The target is a magnesium transporter MgtE N-terminal domain-containing protein from Vibrio parahaemolyticus.

Target sequence: MMIDSSQLQINRKVPHLLAEIIKAIESTEDLSFLKDYQEAQIANILESVNIAYRKRVIEAVPPEKYWTVLNLLRYDTAKHIHQSLNKELQHERLAYITDSELIIFADFLPTEFVDEYLIDQSEESVAHIQQALSYEITKWGDMPSRIF

Starting minibinder sequence: EEEEEEEEEFERRRRRDEDEALLRRFGKLLEIMQRIAEYKVAKNGGEAEEILERIRSVPERFSEFRKEREIDPELFREPVKEAISLLEALAEA

A model of the two together, with the target as the first chain:
């Protein structure tokens, strides 16, 4: 019976991917090969690399994968990475945000963007946003009690 | 033993910082709730106005808690419970 090849590839590819990224950055080569990797692999790399490399890595992630990658990171890491982008790159990626991601990342989104996002929504979309809010706030209500 | 005390103090400070970050994020979610309520007031009128007024009062009570240096963590549970209740009322409006 063959060993699960996806587990073997993940273990082997993460060290190689990290080495490839470091080599590309130090050699001033592009990181377009990241488009061939899954969001979980990219998130793993972002948590592992030196902070100085995070900006180059995240800028090379296709914009349509951006929020999925951030959602796989620790919140503080996601916030710092987003804030490291210039305003043009931030604005481009906001076009891909979903209702759930809007709520999850609300703390570091521009107030005017959130306001406009909410104004332009259908009643169905507003209901989805309210459900996302309920879910997120309920998680916070449980956090302090779970520690005790 | 000194190293153990330093580790415990470092963890307490990290935890306080995390709690403050969560409270800041909670404040942002209250702002979003307020925007949704304002939208419903503009669209449907009257019923959502009472809910909006209640949502606006939560940050003031939350701000009073933050001014106290020795806030019991249990005191943050009431604003969260109120926010959940208001969100349910808003969904029905």
């Amino acid at each position: 019976m063959m060993i699960d090849s996806s587990q073997l590839q993940i273990n082997r590819k993460v060290p190689h991917l990290l080495a490839e990224i470091i080599k590309a950055i130090e050699s001033t080569e592009d990181l377009s090969f990241l488009k061939d990797y899954q969001e979980a692999q990219i998130a793993n790399i972002l948590e592992s690399v030196n902070i100085a490399y995070r900006k180059r890595v995240i800028e090379a992630v296709p914009p349509e994968k951006y929020w999925t990658v951030l959602n796989l990171l620790r919140y503080d890491t996601a916030k710092h990475i987003h804030q490291s982008l210039n305003k043009e790159l931030q604005h481009e990626r906001l076009a891909y945000i979903t209702d759930s991601e809007l709520i999850i990342f609300a703390d570091f989104l521009p107030t005017e963007f959130v306001d406009e996002y909410l104004i332009d929504q259908s009643e169905e979309s507003v209901a989805h946003i309210q459900q996302a809010l309920s879910y997120e706030i309920t998680k916070w209500g449980d956090m302090p009690s779970r520690i005790f | 033993e000194e190293e153990e005390e330093e580790e415990e103090e470092f963890e307490r400070r990290r935890r306080r910082d995390e709690d403050e970050a969560l409270l800041r994020r909670f404040g942002k979610l209250l702002e979003i709730m307020q925007r949704i309520a304002e939208y419903k007031v503009a669209k449907n009128g009257g019923e959502a106005e009472e809910i909006l007024e209640r949502i606006r009062s939560v940050p003031e009570r939350f701000s009073e808690f933050r001014k106290e240096r020795e806030i019991d963590p249990e005191l943050f549970r009431e604003p969260v419970k109120e926010a959940i209740s208001l969100l349910e009322a808003l969904a029905e409006a």

Every structure and outcome here is computed, not measured, with the effect of each change inferred from a model's assessment of the predicted interface.

## Variant 1: proline in a helix

What does L22Y+R25P+K43D+I84S do to the starting design?

Result: it is far less likely to bind, by the model, which cannot place it reliably. In the starting design, binder Arg25 lies against target Tyr75, Asp107 and Trp140 and forms a salt bridge with Glu136, while binder Ile84 touches target Ile137. Proline removes the charge and tends to disrupt helices, making R25P a plausible cause, though not an isolated one.

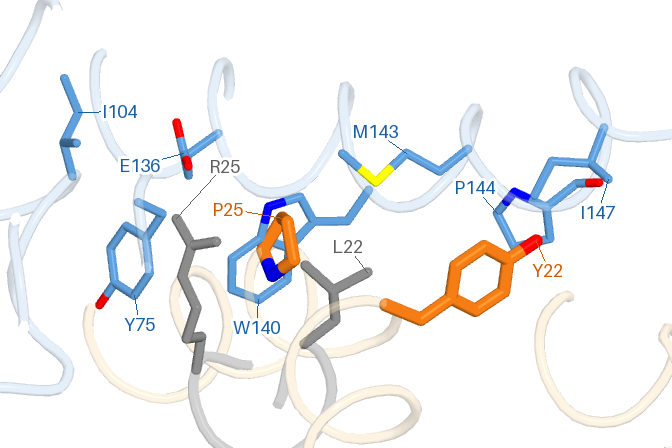
R25P and L22Y laid onto the earlier pose near target Tyr75, Glu136 and Trp140, with old side chains gray, new ones orange and target residues blue. Here and below, any dashes link polar atoms that lie close in one sampled model; a bond that most other predictions lack is treated as absent in the text.

## Variant 2: aromatic rings

How does the aromatic set R15Y+L22Y+R35F+K43Y fare along the first helix?

Result: it ranks worse than the starting design. Binder Tyr15, Tyr22 and Tyr43 meet target Arg146, Trp140 and Glu123, respectively. But binder Phe35, resting on target Leu118 and Ile119, cannot keep arginine's salt bridge to Asp115, and binder Ile32 loses target Val114 and Leu133. These losses may outweigh the gains.

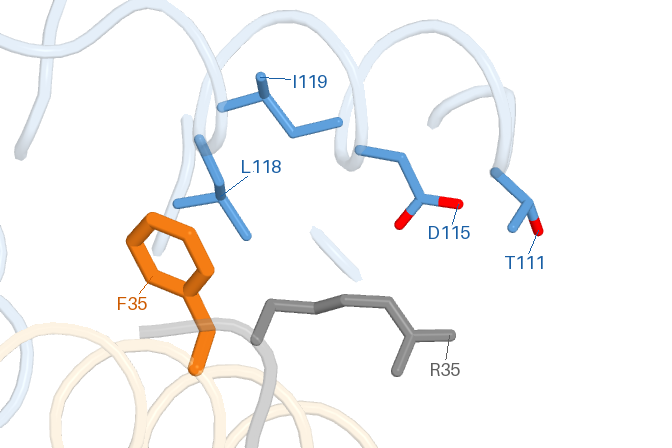
R35F beside target Asp115, Leu118 and Ile119.

## Variant 3: along the first helix

What happens with F26L+K28Y+I36T+K43N?

Result: binding is predicted to be far worse, with no dependable placement. Binder Phe26 normally sits against target Trp140, and binder Lys28 hydrogen-bonds to target Thr111. Losing an aromatic partner for the tryptophan or crowding the nearby loop with tyrosine could each hurt.

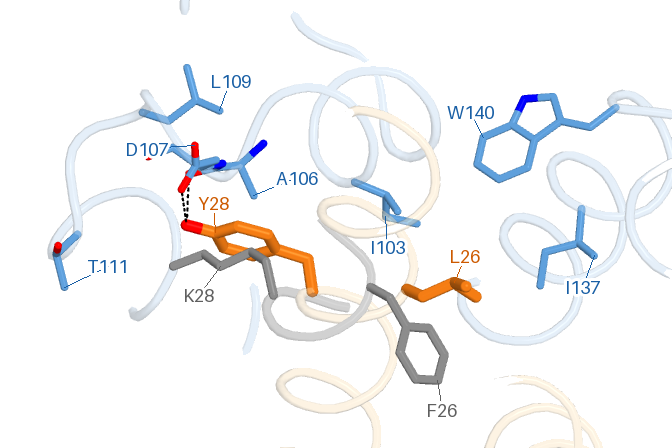
K28Y and F26L near target Ala106, Asp107, Thr111 and Trp140.

## Variant 4: positions 29 and 36

How does the model respond to L29N+I36V?

Result: the ranking is about the same. Binder Asn29 gives up leucine's contacts with target Ile103 and Glu136, keeps Leu133 and Ile137, and hydrogen-bonds to Trp140. The smaller binder Val36 retains target Gln130 but loses Ile129. The new bond may offset the lost packing. The starting design remains the running best.

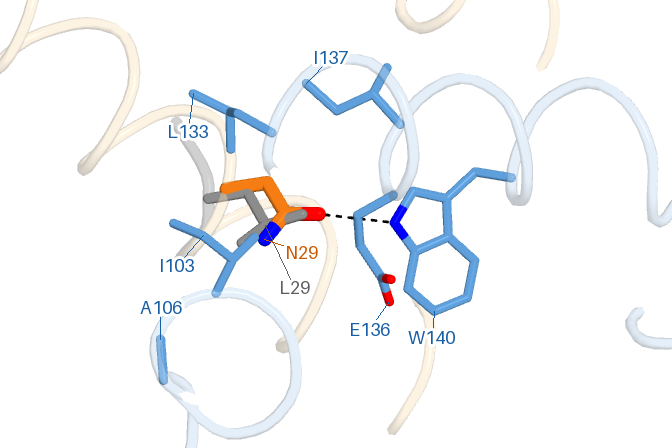
L29N among target Ile103, Leu133, Ile137 and Trp140.

## Variant 5: two amides

What comes of K28N+A91Q?

Result: this is a poorer predicted binder. Binder Asn28 trades lysine's hydrogen bond to target Thr111 for bonds to Asp107 and the Ile104 backbone, and binder Gln91 settles against target Gln130. Meanwhile, binder Arg25 loses target Asp107 and binder Ile32 loses target Val114. The contacts do not clearly explain the decline, but added hydrogen bonds evidently guarantee nothing.

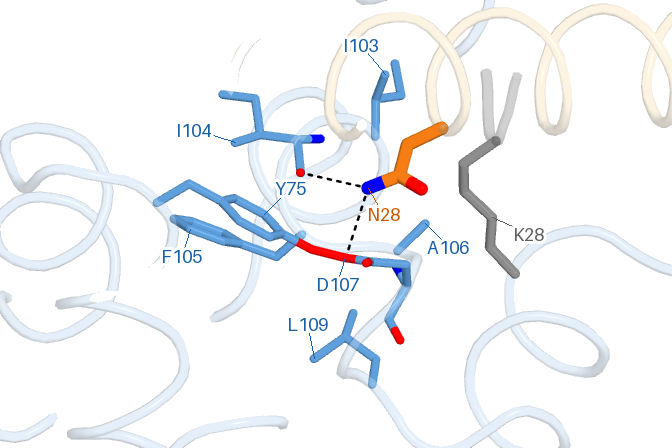
K28N beside target Ile104, Ala106 and Asp107.

## Variant 6: smaller side chains

What if both contacting helices are trimmed with R15S+I36T+I84A+L87A?

Result: predicted binding is essentially unchanged. Binder Thr36 hydrogen-bonds to target Gln130. In the binder's third helix, Ala84 still reaches target Ile137, and Ala87 keeps target Ser134 while losing Leu133. Binder Arg77 also gains bonds to the target backbone at Gly141 and Met143, which may compensate for the lost bulk. These replacements are not kept.

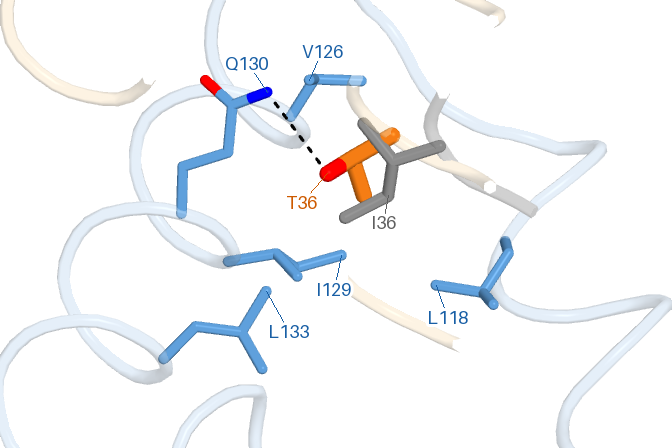
I36T near target Ile129, Gln130 and Leu133.

## Variant 7: loops and helices

How does E2P+Y39R+P73D+F76L compare with the starting design?

Result: it is predicted to bind better and becomes the running best. Binder Tyr39 simply rested on target Val126. Arginine keeps that contact, forms a salt bridge with Glu123 and hydrogen-bonds to the backbone of Ile119 and Gln121, a natural role for a long, positive hydrogen-bond donor.

Binder Asp73 and Leu76 only graze the target's tail, and Pro2 makes no steady contact. Arg39 is the most visible explanation, although the replacements were only tested together.

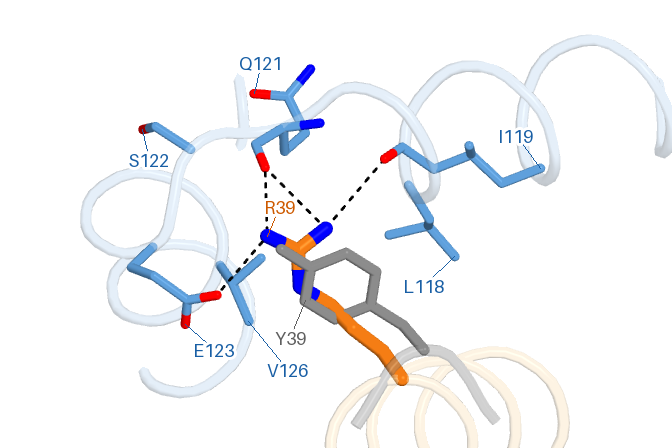
Y39R near target Ile119, Gln121, Glu123 and Val126.

## Variant 8: positions 25, 32, 39 and 90

What does R25Q+I32A+R39Y+L90N do to the new running best?

Result: it ranks far worse, and its position on the target is uncertain. Neither binder arginine's salt bridge can survive these replacements. Alanine is also probably too short to stand in for binder Ile32, which nestles among the target's hydrophobic Ile103, Val114, Leu118 and Leu133. Any of these losses could contribute.

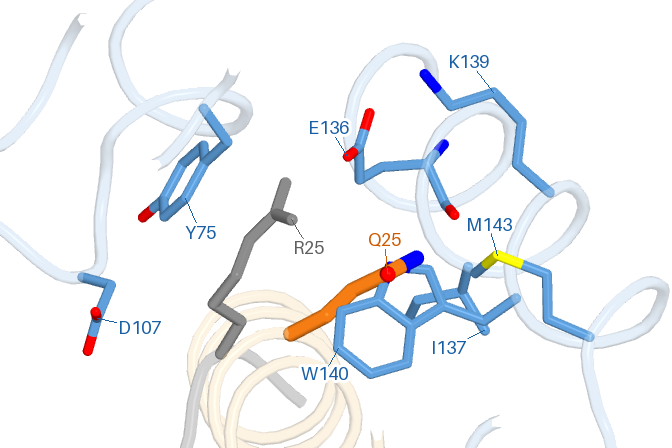
R25Q laid onto the earlier pose near target Tyr75, Asp107, Glu136 and Trp140.

## Variant 9: hydrophobic replacements

Where does R39I+L76F land?

Result: it ranks about level with the running best, which stays in place. Binder Ile39 exchanges arginine's polar network for hydrophobic contact with target Leu118 and Ile119. Binder Phe76 meets target Trp140, and binder Val80 gains target Ile137. The salt bridge at position 39 thus appears dispensable when other packing is available.

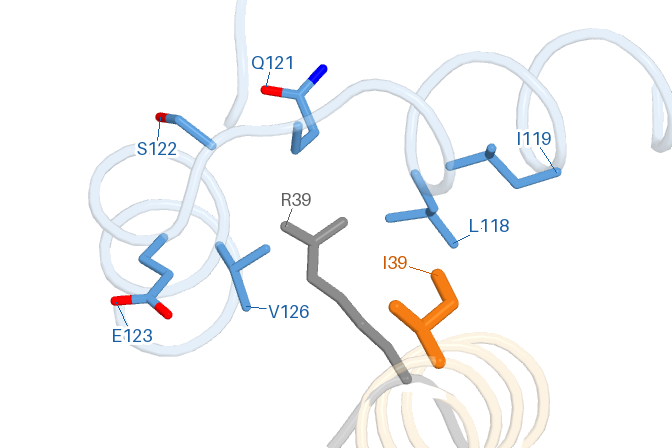
R39I beside target Leu118, Ile119 and Glu123.

## Variant 10: charges on the first helix

What is the effect of L22V+R25K+R39E+K43V?

Result: the model finds binding far less likely and settles on no clear arrangement. In the running best, binder Arg39 and Lys43 both pair with target Glu123. This variant removes both positive charges and introduces a negative one, so repulsion is a reasonable suspicion. It also alters binder Leu22 and Arg25, which both contact target Trp140.

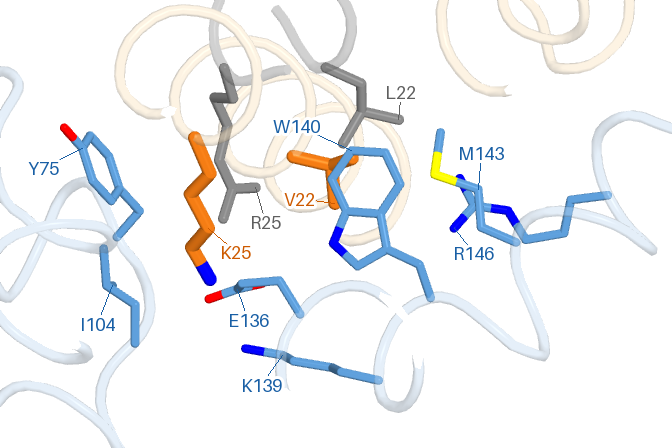
R25K and L22V near target Tyr75, Glu136 and Trp140.

## Variant 11: isoleucine to leucine

Does moving a side-chain branch matter, as in I36L+I84L?

Result: the variant is a better predicted binder, and both replacements carry forward. Binder Ile36 leaned on target Gln130, whereas leucine lightly brushes Leu118, Val126, Ile129, Gln130 and Leu133. Binder Leu84 keeps target Ile137 and adds Ser134. Leucine's shape and greater preference for helices may help, but the contact changes are too subtle to settle the reason.

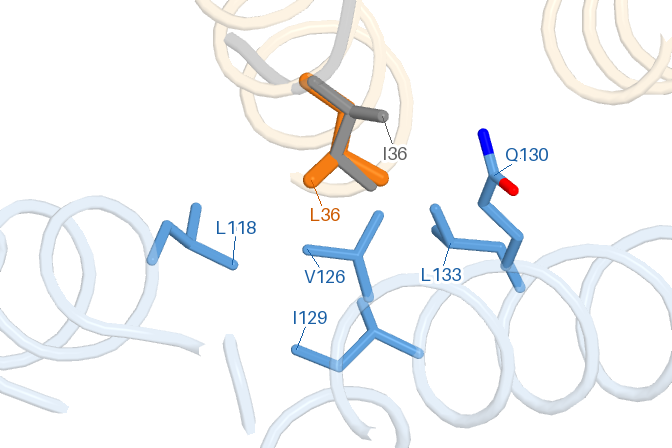
I36L among target Leu118, Val126, Ile129, Gln130 and Leu133.

## Variant 12: positions 15, 18, 39 and 90

How does R15Q+E18M+R39K+L90N perform?

Result: it is a far poorer predicted binder, with no trustworthy docked structure. Binder residues 15, 18 and 90 had little or no target contact. Lysine at 39 preserves the charge but lacks arginine's broad hydrogen-bonding tip. Since isoleucine was tolerated there in variant 9, losing those bonds is an incomplete explanation.

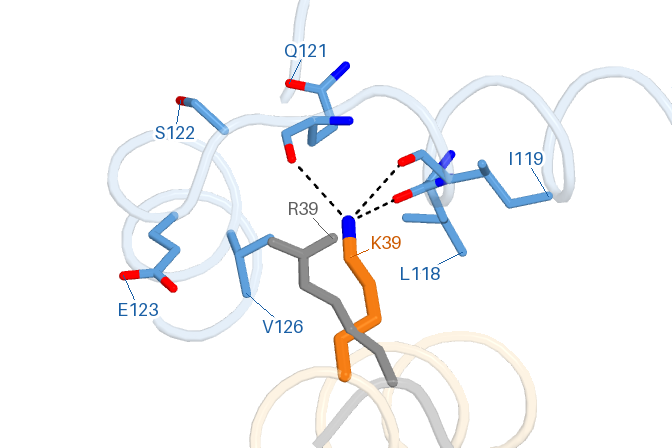
R39K near target Ile119, Gln121 and Glu123.

## Variant 13: positions 26, 33, 39 and 73

What follows from F26Y+M33R+R39K+D73G?

Result: this ranks far worse than the running best, and the model cannot position it with confidence. Binder Met33 lay against target Leu133, a hydrophobic surface probably ill suited to arginine, and binder Tyr26 brings a hydroxyl to the position beside target Trp140. R39K is shared with variant 12, which makes it suspect without proving it responsible.

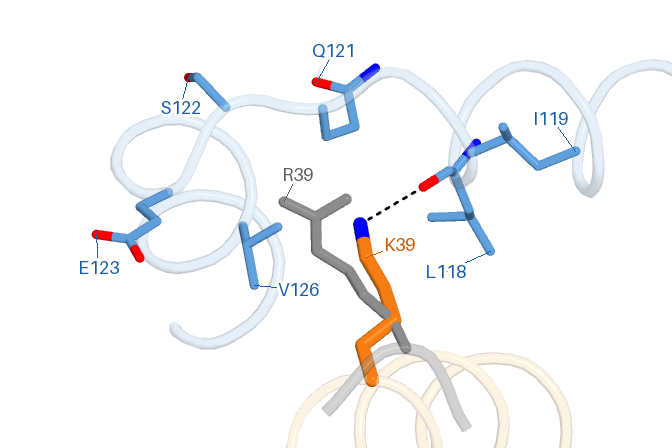
R39K shown with target Gln121, Glu123 and Val126.

## Variant 14: hydrophobic bulk

What does the model make of R24L+I32M+L36Y+A83I?

Result: predicted binding is far worse, and no convincing complex emerges. Binder positions 32 and 36 both face target Leu118 and Leu133, while binder Ala83 already touches target Ile137. Longer or bulkier side chains may overfill these spaces. R24L also removes a salt bridge to target Asp107.

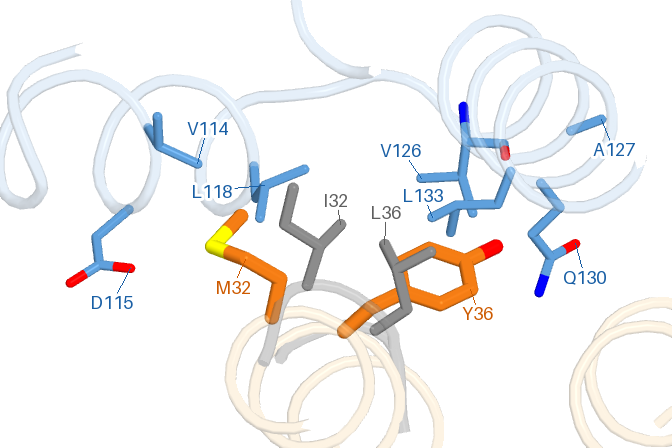
I32M and L36Y laid onto the earlier pose near target Val114, Leu118, Gln130 and Leu133.

## Variant 15: positions 28 and 34

What changes with K28A+Q34E?

Result: the design is about as likely to bind as before, by the model, and the running best stands. Binder Ala28 still touches target Ala106 and Asp107 without lysine's bond to Thr111, and binder position 34 has no steady contact either way. Binder Arg24 also loses its salt bridge to target Asp107. Neither polar interaction appears essential.

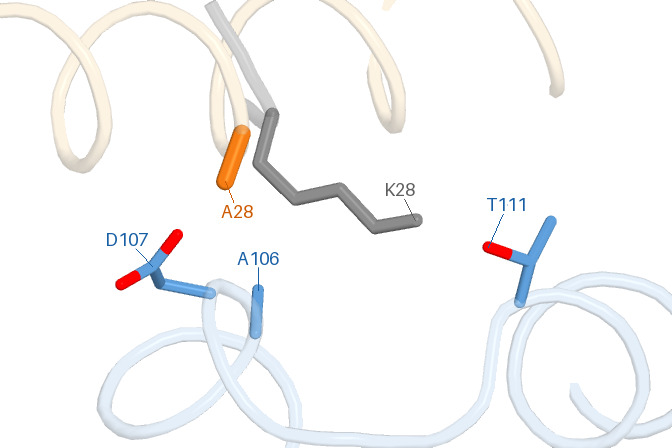
K28A beside target Ala106, Asp107 and Thr111.

## Variant 16: two reversions in a new setting

How does E18A+L22I+R39Y+D73P fare, with its two starting residues restored?

Result: it is predicted to bind worse. Binder Tyr39 only skims target Leu118 and Ile119, providing neither arginine's polar network nor the firmer packing seen with isoleucine. That may explain the decline, though other contacts shift too. Binder Ile22 keeps target Trp140 but exchanges Phe148 for Met143, and binder residue 73 moves from target Ser145 to Pro144.

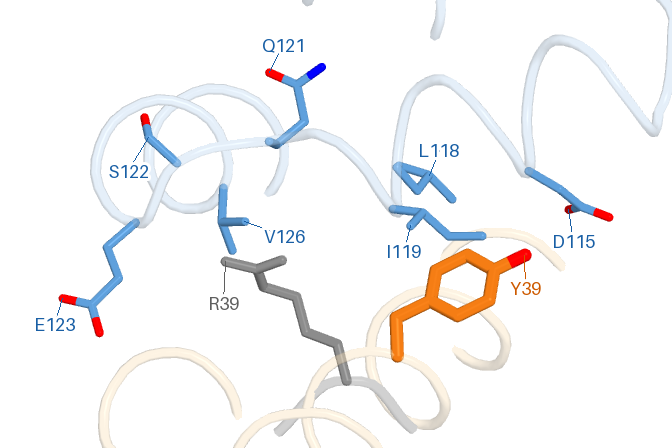
R39Y near target Leu118, Ile119 and Glu123.

## Variant 17: the middle of the first helix

What does E20Q+K28A+L29Q+M33L bring?

Result: it is more likely to bind, by the model, and becomes the running best. Binder Gln29 gives up leucine's contacts with target Leu133 and Glu136 but hydrogen-bonds to Trp140 and the Ile103 backbone. Glutamine is longer than the asparagine of variant 4, which may let it reach both.

Binder Ala28 stays against target Ala106 and Asp107, while binder Leu33 only grazes target Leu133 and Gln20 makes no steady contact. The gain comes despite binder Arg24 and Arg25 losing their salt bridges. Gln29 is a plausible contributor, but no variant isolates it.

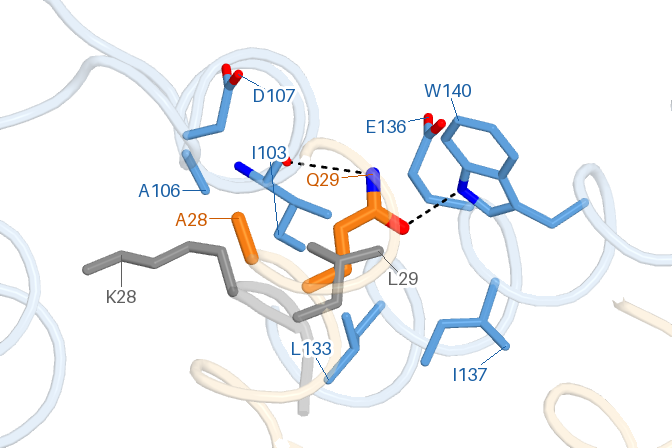
L29Q and K28A near target Ile103, Ala106, Asp107 and Trp140.

## The overall best

Variant 17 is the overall best, combining its replacements with those of variants 7 and 11. It ranks far better than the starting design, and its interface is predicted with confidence.

Final sequence: EPEEEEEEEFERRRRRDEDQALLRRFGAQLEILQRLAERKVAKNGGEAEEILERIRSVPERFSEFRKEREIDDELLREPVKEALSLLEALAEA

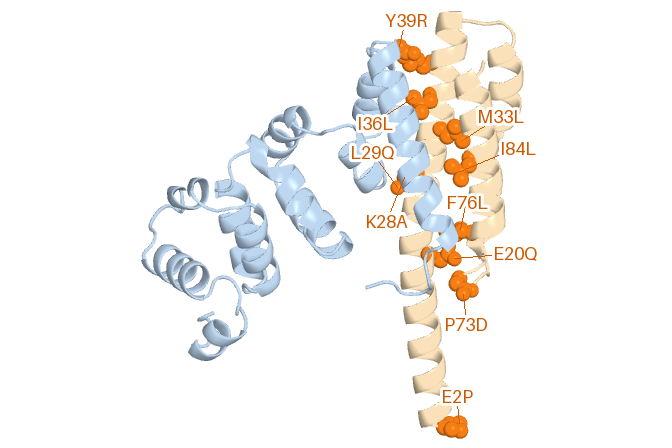
The final complex, with the target pale blue, the binder pale orange and side chains that differ from the start as orange spheres.

## What this target wants

The predictions favor a first helix with a hydrophobic middle: binder Ile32 against target Ile103, Ala106 and Leu133, and binder Leu36 against target Ile129 and Gln130. Binder Leu22, Arg25 and Phe26 gather around target Trp140, with Gln29 hydrogen-bonding to it. Alanine suffices at binder position 28.

Charge pairs flank this middle. Binder Arg35 meets target Asp115, binder Arg39 and Lys43 meet target Glu123, and binder Asp19 meets target Arg146. Arginine is the favored choice at 39, although isoleucine held level in one combination.

The binder's third helix adds modest hydrophobic side chains. Leu76, Val80, Ala83, Leu84 and Leu87 cover the target from Gln130 to Gly141, particularly Ile137 and Trp140.

The predictions argue against proline within the first helix, negative charge facing target Glu123, lysine or tyrosine at binder position 39, and added bulk at 36 or 83. They also favor leaving binder Arg25, Phe26, Ile32 and Arg35 intact. Because every variant combined replacements, these cautions describe patterns, and the cost of any single change remains uncertain.